# Side-chain changes in a nanobody designed against a RidA family protein

Target, a RidA family protein from Pseudomonadota: MSDANSWPFSLVRRAGGLVFLSGEVPVADDGSIPEGITAQTDLVFKLISETLAGEGLSLDDVVSCMVHLADKADFADYNAAYRKHFKDPLPVRTTVQAQMIADVKLEVTVVAAARA

Starting nanobody (VHH): QLQLVESGGGLVQAGGSLRLSCTASGSTYWMGWFRQGPGKEREFVASINLINGRIYYADSVKGRFTISRDNAKNTLYLQMNSLKSEDTAVYYCAAVDLGSTKTKNGHWGKGTRVTVSS

This is the structural model for those sequences.
Amino acid sequence: MSDANSWPFSLVRRAGGLVFLSGEVPVADDGSIPEGITAQTDLVFKLISETLAGEGLSLDDVVSCMVHLADKADFADYNAAYRKHFKDPLPVRTTVQAQMIADVKLEVTVVAAARA
Amino acid sequence: QLQLVESGGGLVQAGGSLRLSCTASGSTYWMGWFRQGPGKEREFVASINLINGRIYYADSVKGRFTISRDNAKNTLYLQMNSLKSEDTAVYYCAAVDLGSTKTKNGHWGKGTRVTVSS
Repeated sequence: MSDANSWPFSLVRRAGGLVFLSGEVPVADDGSIPEGITAQTDLVFKLISETLAGEGLSLDDVVSCMVHLADKADFADYNAAYRKHFKDPLPVRTTVQAQMIADVKLEVTVVAAARA
Repeated sequence: QLQLVESGGGLVQAGGSLRLSCTASGSTYWMGWFRQGPGKEREFVASINLINGRIYYADSVKGRFTISRDNAKNTLYLQMNSLKSEDTAVYYCAAVDLGSTKTKNGHWGKGTRVTVSS
């Protein structure tokens, strides 16, 4: 089935043994955004996990997370929600305050290691 | 104010195809199609996240329907193949624009009717 979208970017790109994902936002399949940083963090990782599954990978394969967080006051709750999704060895992580293009509380960009 | 105009609905025989269009008057970061069959609640059909290109389909249409977008025309498409009588519905375009604040409902078109005859 042809996908004729004229987007200037890829959802997923493989290079050098790594799998790069575009930044993910907590917008559900029906366009809804859950309330609160905890629910948004959980939805973002659910969506990332779905993309990785399409590549034969899981969150266990993630080596790097870049997190843009809209409100510093959400850091503790975001961090508590985030920790539930990873186990050792943990990915490296950057968290910065930024206003996203979408009206969301966070956006997460991950890099995963491809399996041999 | 974001406006959405659907077109392309009509009468088609089962097994046939239709292509729906939705033109948005402004920039959006999410667009999708919903439908409402006779006596039924409005249900999700397909969507596209314009921030990262993520596409979703409802299970009932996966493999038969294709969502796409022409960015130059600011137009969302729904190619509907292998149509079944249960696809009979009013099809609505929905979007969330870049100027939106915290609206949960987004913007909706007026709908275009699709009738699939057996």

The site consists mostly of target loops. Binder W30, F34, F44, S47 and Y56 gather around the acidic loop carrying target D29 and D30. Binder I48 and L50 rest against target W7, while binder I51 and Y29 meet target I101 and A102. Binder N52 and R54 make polar contacts with target E24.

Residues are numbered sequentially along each chain, without an antibody numbering scheme. All structures and changes in binding described here are predictions, not measurements. Each trial modifies the reference, meaning the best design up to that point.

## Trial 1: I to L at position 51, T to G at 103, N to P at 105

These three changes merit attention because they improve predicted binding. Binder L51 keeps the contact with target I101 and also reaches target A102. Two previously unengaged positions join the interface: binder G103 forms a backbone-to-backbone hydrogen bond with target I33, and binder P105 lies against target G31. A closer fit along this loop may explain the gain, though no change is tested alone. All three are carried forward.

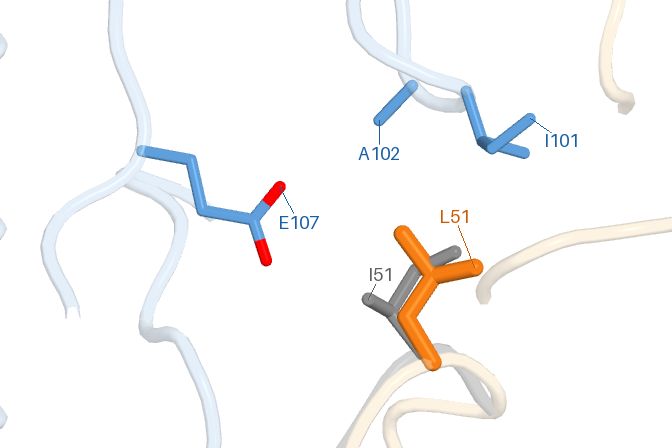
I to L at position 51, with the old side chain gray, the new one orange, and target I101, A102 and E107 blue. Dashes in these pictures mark polar contacts in a single prediction; some don't hold up in repeat predictions, and the text doesn't count them.

## Trial 2: Y to F at position 29, L to F at 51, N to K at 52

Following these changes, the binder is expected to hold the target far less tightly. Binder F29 adds a contact with target V27, and binder F51 exchanges target A102 for V25. Binder K52 replaces the hydrogen bond to target E24 with a salt bridge and reaches target S22. However, binder R54 and R69 lose their packing against target L47 and W7, respectively. The larger side chains may unsettle their neighbours despite the attractive charge pairing. The reference stands.

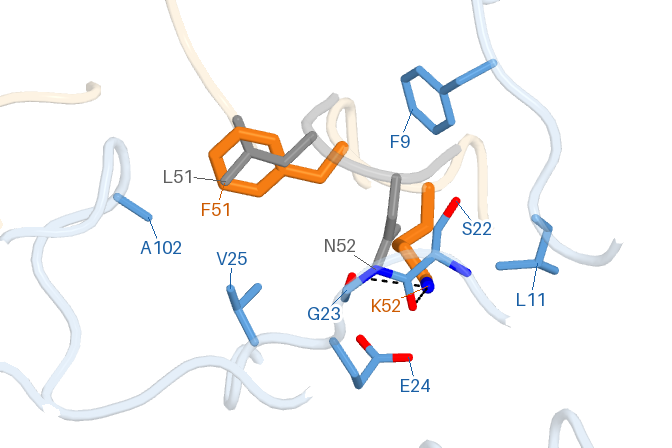
N to K at position 52 and L to F at 51, with target L11, S22, G23, E24, V25 and A102.

## Trial 3: N to Q at position 52, V to R at 96, S to K at 100

The modelled interaction benefits from this combination. Binder R96 hydrogen-bonds to the backbone of target G31, which valine only grazes, and leans on target I33. Binder K100 makes fuller contact with target D103. Binder Q52 retains target L11 and G23 but gives up the hydrogen bond to target E24. Binder L51 and R54 also lose target I101 and L47, respectively. The additions apparently outweigh these losses, and all three changes enter the reference.

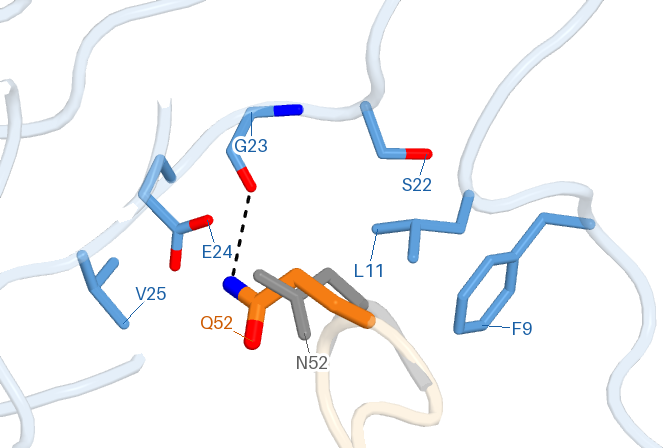
N to Q at position 52, with target F9, L11 and S22 through V25.

## Trial 4: K to E at position 104

Relative to the reference, this change lowers predicted affinity. Binder K104 only brushes target S32, and glutamate finds no stable partner. Binder Y29 shifts from target A102 to V27, G31 and I33, while binder W30 loses target V27 and binder F34 loses target D30. Added negative charge near an acidic loop is a plausible cause. Lysine stays.

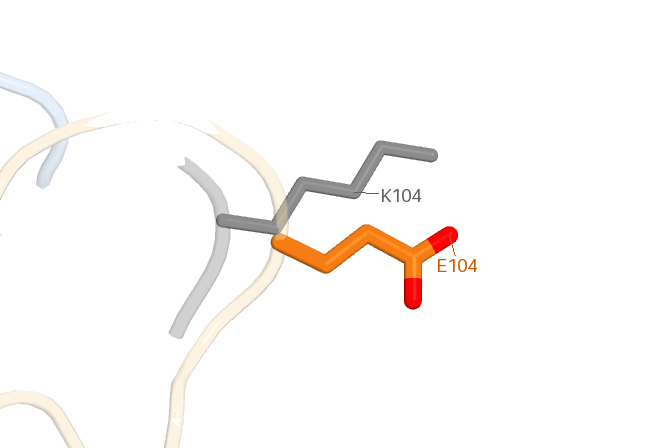
K to E at position 104, with the old binder overlaid on the new pose and no target residue near enough to draw.

## Trial 5: K to G at position 102

The glycine form is predicted to perform on a par with the reference. Neither residue has a lasting contact with the target, and the only loss is a backbone-to-backbone hydrogen bond between binder R69 and target N5. The lysine side chain seems dispensable in this background, but removing it offers no advantage and the change is not kept.

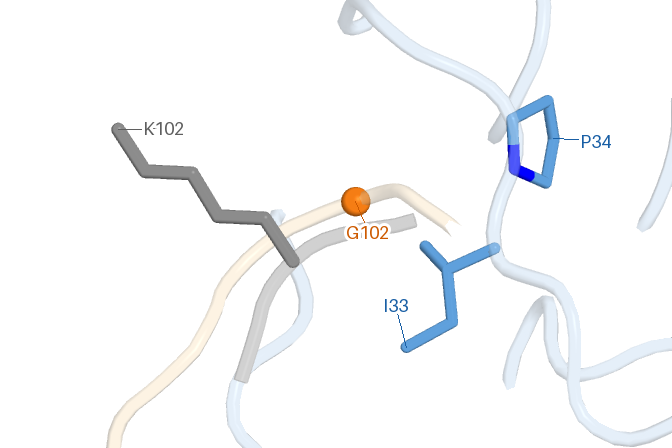
K to G at position 102, with target I33 and P34.

## Trial 6: W to P at position 30

This change is of interest because it greatly impairs predicted binding. The broad ring of binder W30 covers target V27, D30 and G31, whereas proline holds none of them. Binder Y29 also loses target A102, and binder R69 its hydrogen bonds to target N5. New contacts from binder L51, N71 and L98 do not compensate. Both the missing aromatic surface and proline's restricted backbone may contribute. Tryptophan is retained.

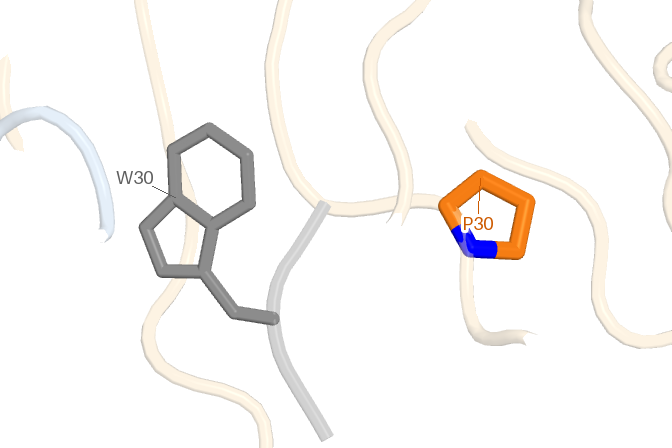
W to P at position 30, with the old binder overlaid on the new pose and no target residue within drawing range.

## Trial 7: I to L at position 48

After this change, the binder should, by prediction, bind about as tightly as the reference. Binder I48 sits against target W7, while leucine only skims target N5, and binder R69 loses a backbone hydrogen bond to that same asparagine. The exact shape of this aliphatic side chain appears to matter little, perhaps because binder L50 also covers target W7. The reference is unchanged.

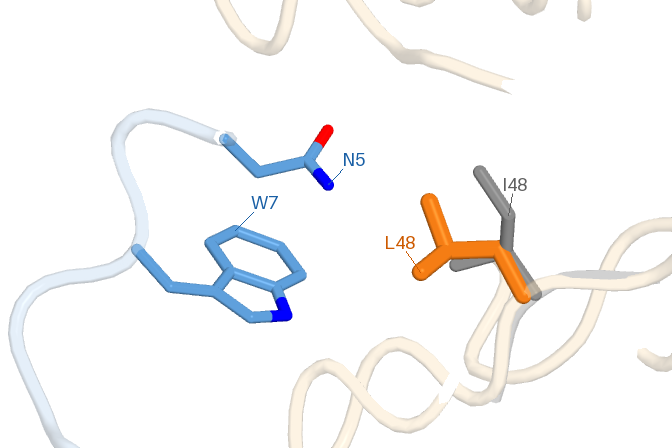
I to L at position 48, with target N5 and W7.

## Trial 8: G to Q at position 53

The computed interaction is essentially unaffected by this change. Where glycine hardly reaches the target, binder Q53 lies against target W7, F9 and L11 and hydrogen-bonds to the backbone of F9. Its neighbour Q52 switches hydrogen bonding from target G23 to E24 and V25, and binder R69 loses a backbone bond to target N5. The rearrangement may offset the added contacts. Glycine stays.

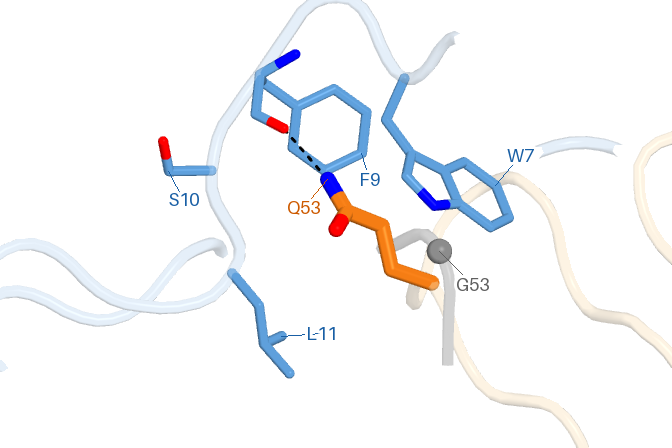
G to Q at position 53, with target W7, F9, S10 and L11.

## Trial 9: R to I at position 96

With the reference as the baseline, this change raises predicted affinity. Binder R96 hydrogen-bonds to target G31 and touches target I33, whereas isoleucine simply rests on target G31. Binder L51 regains target I101, and binder T101 takes over from K100 in packing against target D103. A compact hydrophobic side chain may fit the exposed glycine backbone better than a long charged one, which is costly to bury. Isoleucine is carried forward.

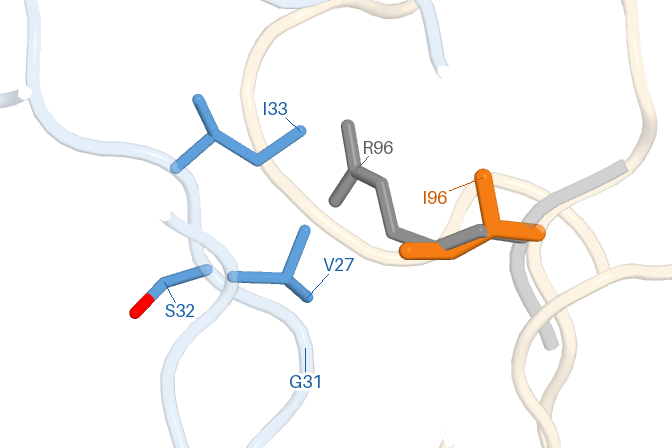
R to I at position 96, with target V27, G31, S32 and I33.

## Trial 10: Y to F at position 29, W to V at 30, I to T at 55

This form performs far worse than the reference in the predictions. It cannot be placed reliably on the target, so its contacts are unknown. In the reference, binder Y29 meets target A102, binder W30 covers target D30 and G31, and binder I55 has no regular partner. Trial 6 makes the loss of tryptophan a reasonable suspect, although the other changes may contribute. None is kept.

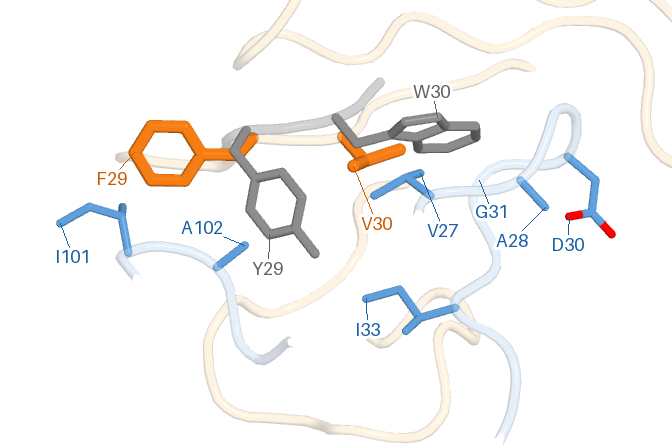
W to V at position 30 and Y to F at 29, with target V27, D30, G31, I33 and A102.

## Trial 11: K to G at position 102

This change deserves a second look because, on the current reference, it sharply impairs predicted binding. Again, neither residue engages the target steadily. Binder T101 loses its backbone hydrogen bond to target D103, while binder L51 gains target A102. The background differs from that of trial 5 only at position 96, so glycine's flexibility may disturb a loop arrangement that comes with binder I96. Lysine remains.

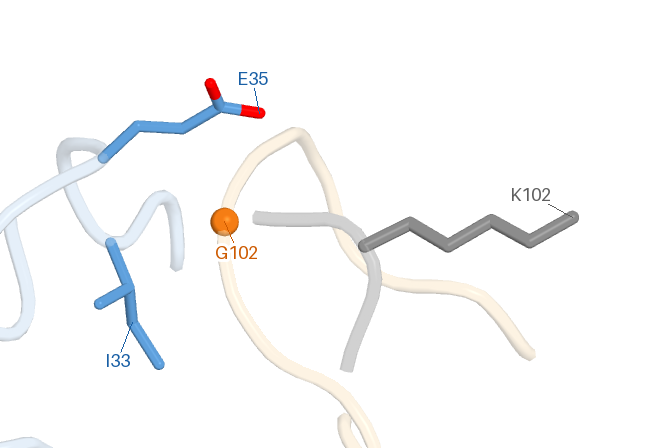
K to G at position 102, with target I33 and E35 and the old binder overlaid on the new pose.

## Trial 12: Y to Q at position 29, G to A at 53, P to R at 105

With these changes, the binder is expected to bind much less tightly. Binder A53 gains packing against target W7, F9 and L11, and binder R105 trades proline's contact with target G31 for a salt bridge to target D30. However, binder Q29 scarcely reaches target A102, and binder L50 swaps packing on target W7 for a hydrogen bond. The backbone hydrogen bonds from binder T101 to target D103 and from binder G103 to target I33 both disappear. Proline may help shape that binder loop, but this trial does not isolate it. The reference stands.

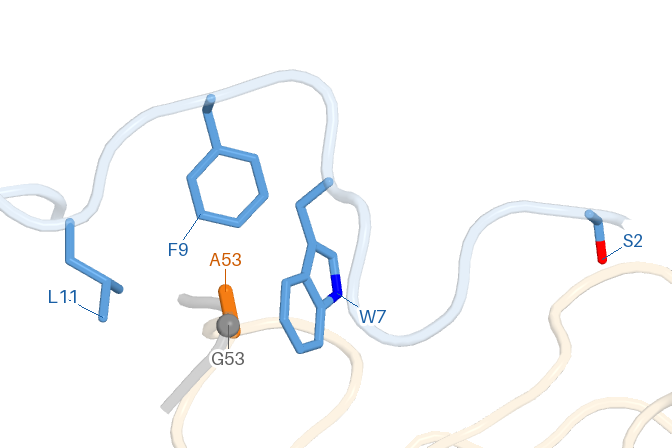
G to A at position 53, with target S2, W7, F9 and L11.

## Trial 13: K to E at position 104

The modelled interaction suffers heavily when this change is made on the current reference. Both side chains merely graze target G31 and S32, so the contacts do not explain the result. As in trial 4, longer-range repulsion from target D29 and D30 is a possible reason. Lysine is retained.

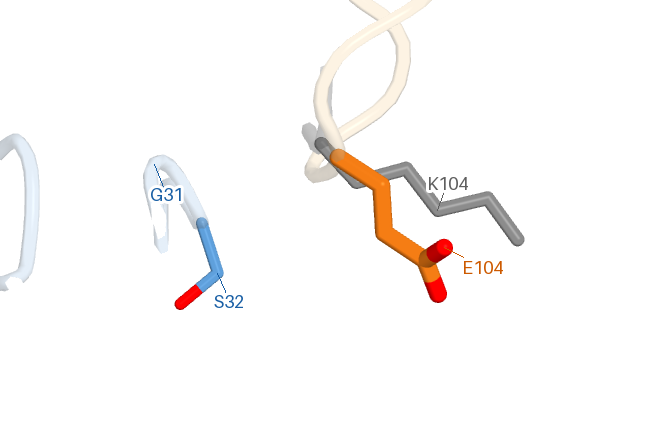
K to E at position 104, with target G31 and S32.

## Trial 14: W to S at position 30, Q to S at 52, T to G at 101

Compared with the reference, these changes lower predicted affinity by a wide margin, and no dependable model of the complex emerges. They shrink side chains at three parts of the interface: binder W30 at target D30 and G31, binder Q52 at target L11 and G23, and binder T101 at target D103. Too much supporting surface is probably removed at once. The changes are discarded.

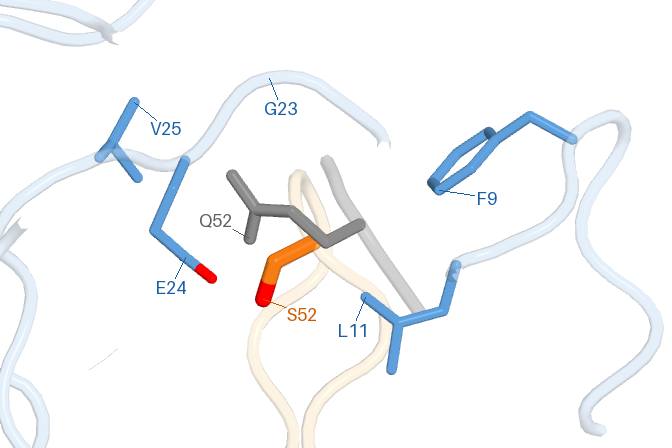
Q to S at position 52, with target F9, L11, G23, E24 and V25.

## Trial 15: I to S at position 96, K to Y at 100, T to K at 101

Against the target, this form is computed to fare far worse than the reference. Binder S96 keeps only a trace of isoleucine's contact with target G31. Binder K101 loses threonine's packing and backbone hydrogen bond at target D103 despite its complementary charge, and binder Y100 remains as peripheral as the lysine it replaces. New contacts from binder W30 to target D29 and binder N71 to target W7 apparently cannot make up for the looser fit. The reference is kept.

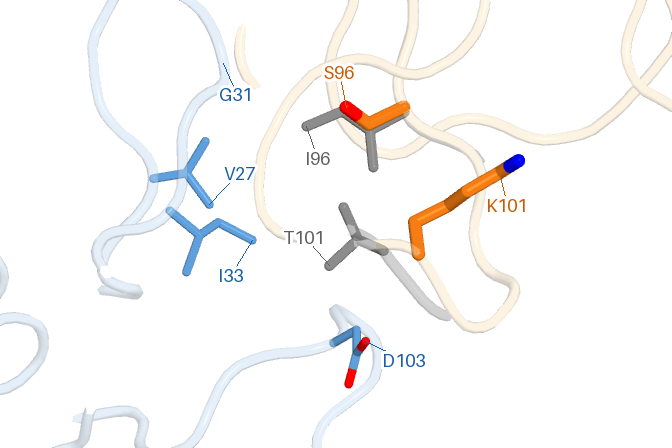
T to K at position 101 and I to S at 96, with target V27, G31, I33 and D103.

## Trial 16: G to L at position 103

This change is instructive because it severely impairs predicted binding. The backbone hydrogen bond to target I33 persists, and the contacts offer no explanation. Glycine may permit a backbone conformation or close approach that is costly for a residue with a side chain. It stays in the reference.

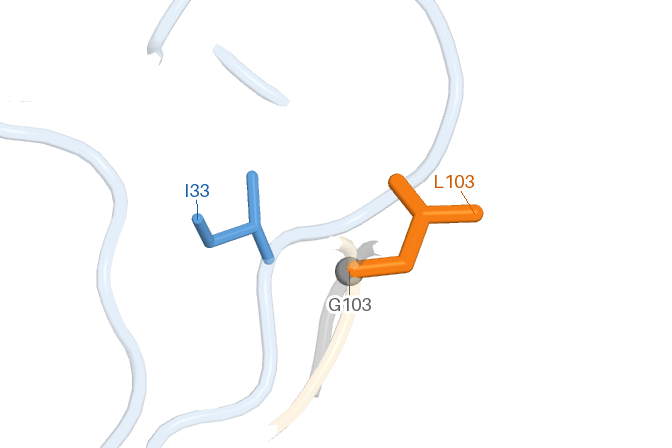
G to L at position 103, with target I33.

## Trial 17: S to K at position 47, G to W at 53, I to N at 96

Following these changes, predicted binding is far weaker, and the binder's placement is too uncertain to assign contacts. In the reference, binder S47 hydrogen-bonds to the backbone of target D29, binder G53 lies near target W7 and F9, and binder I96 rests on target G31. Crowding at the first two positions or polarity at the third could be responsible. None of the changes is adopted.

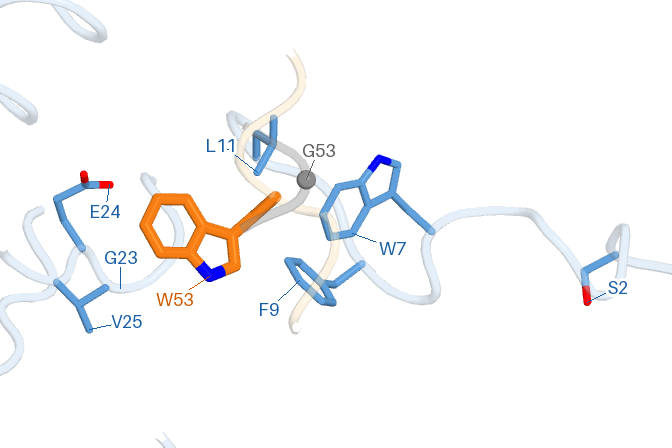
G to W at position 53, with target W7, F9, L11 and G23 through V25.

## Trial 18: Y to F at position 29, Q to E at 52, K to S at 100

The predicted interaction suffers with this combination. Binder F29 preserves the contact with target A102, and binder S100, like lysine, hardly meets target D103. Binder E52 leaves target L11 and G23, hydrogen-bonds to the backbone of target V25, and brings its negative charge against target E24. That repulsion is a likely contributor, although binder T101 also loses its hydrogen bond to target D103. The reference stands.

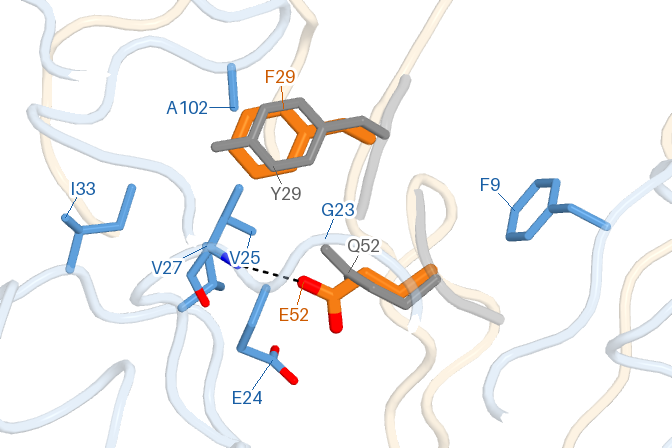
Q to E at position 52 and Y to F at 29, with target G23, E24, V25, V27 and A102.

## The resulting design and the target's preferences

The best design overall is the one from trial 9: QLQLVESGGGLVQAGGSLRLSCTASGSTYWMGWFRQGPGKEREFVASINLLQGRIYYADSVKGRFTISRDNAKNTLYLQMNSLKSEDTAVYYCAAIDLGKTKGKPGHWGKGTRVTVSS

It differs from the start by L51, Q52, I96, K100, G103 and P105. Its predicted binding is far better than that of the starting design, and its interface is modelled with moderate confidence.

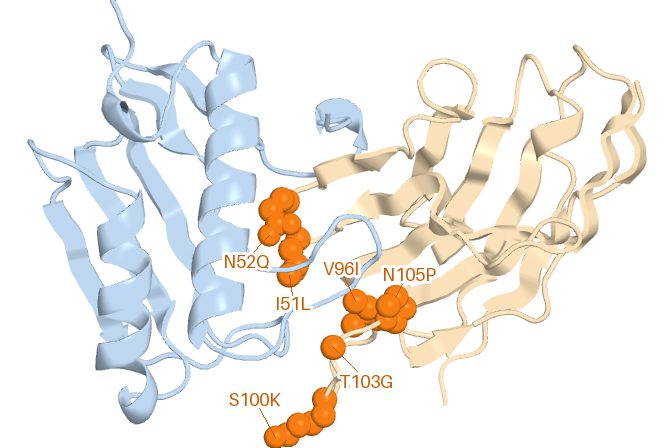
The whole final complex, with the target pale blue, the binder pale orange and side chains that differ from the start as orange spheres.

The predictions favor a close fit around the target loop from D29 to I33. The clearest evidence, from single changes, supports a large aromatic at binder position 30, a compact hydrophobic residue at 96 and glycine at 103. Binder F34, F44, S47, Y56 and P105 complete this surface, though their individual contributions are untested.

Elsewhere, the favored design places a neutral amide at binder position 52 and pairs binder R54 with target E24. Binder L50, L51 and Y29 offer nonpolar surface to target W7, I101 and A102, and the small binder T101 fits against target D103. Binder position 48 tolerates leucine and position 53 glutamine in the background tested, without predicted gain.

The predictions argue against replacing binder W30, adding bulk at 103, and placing negative charge at 104 or, less certainly, at 52. They also favor keeping lysine over glycine at 102 once binder I96 is present. Variants with new salt bridges fare poorly here when existing contacts are lost, so the predictions favor preserving snug packing and the backbone hydrogen bonds of binder T101 and G103.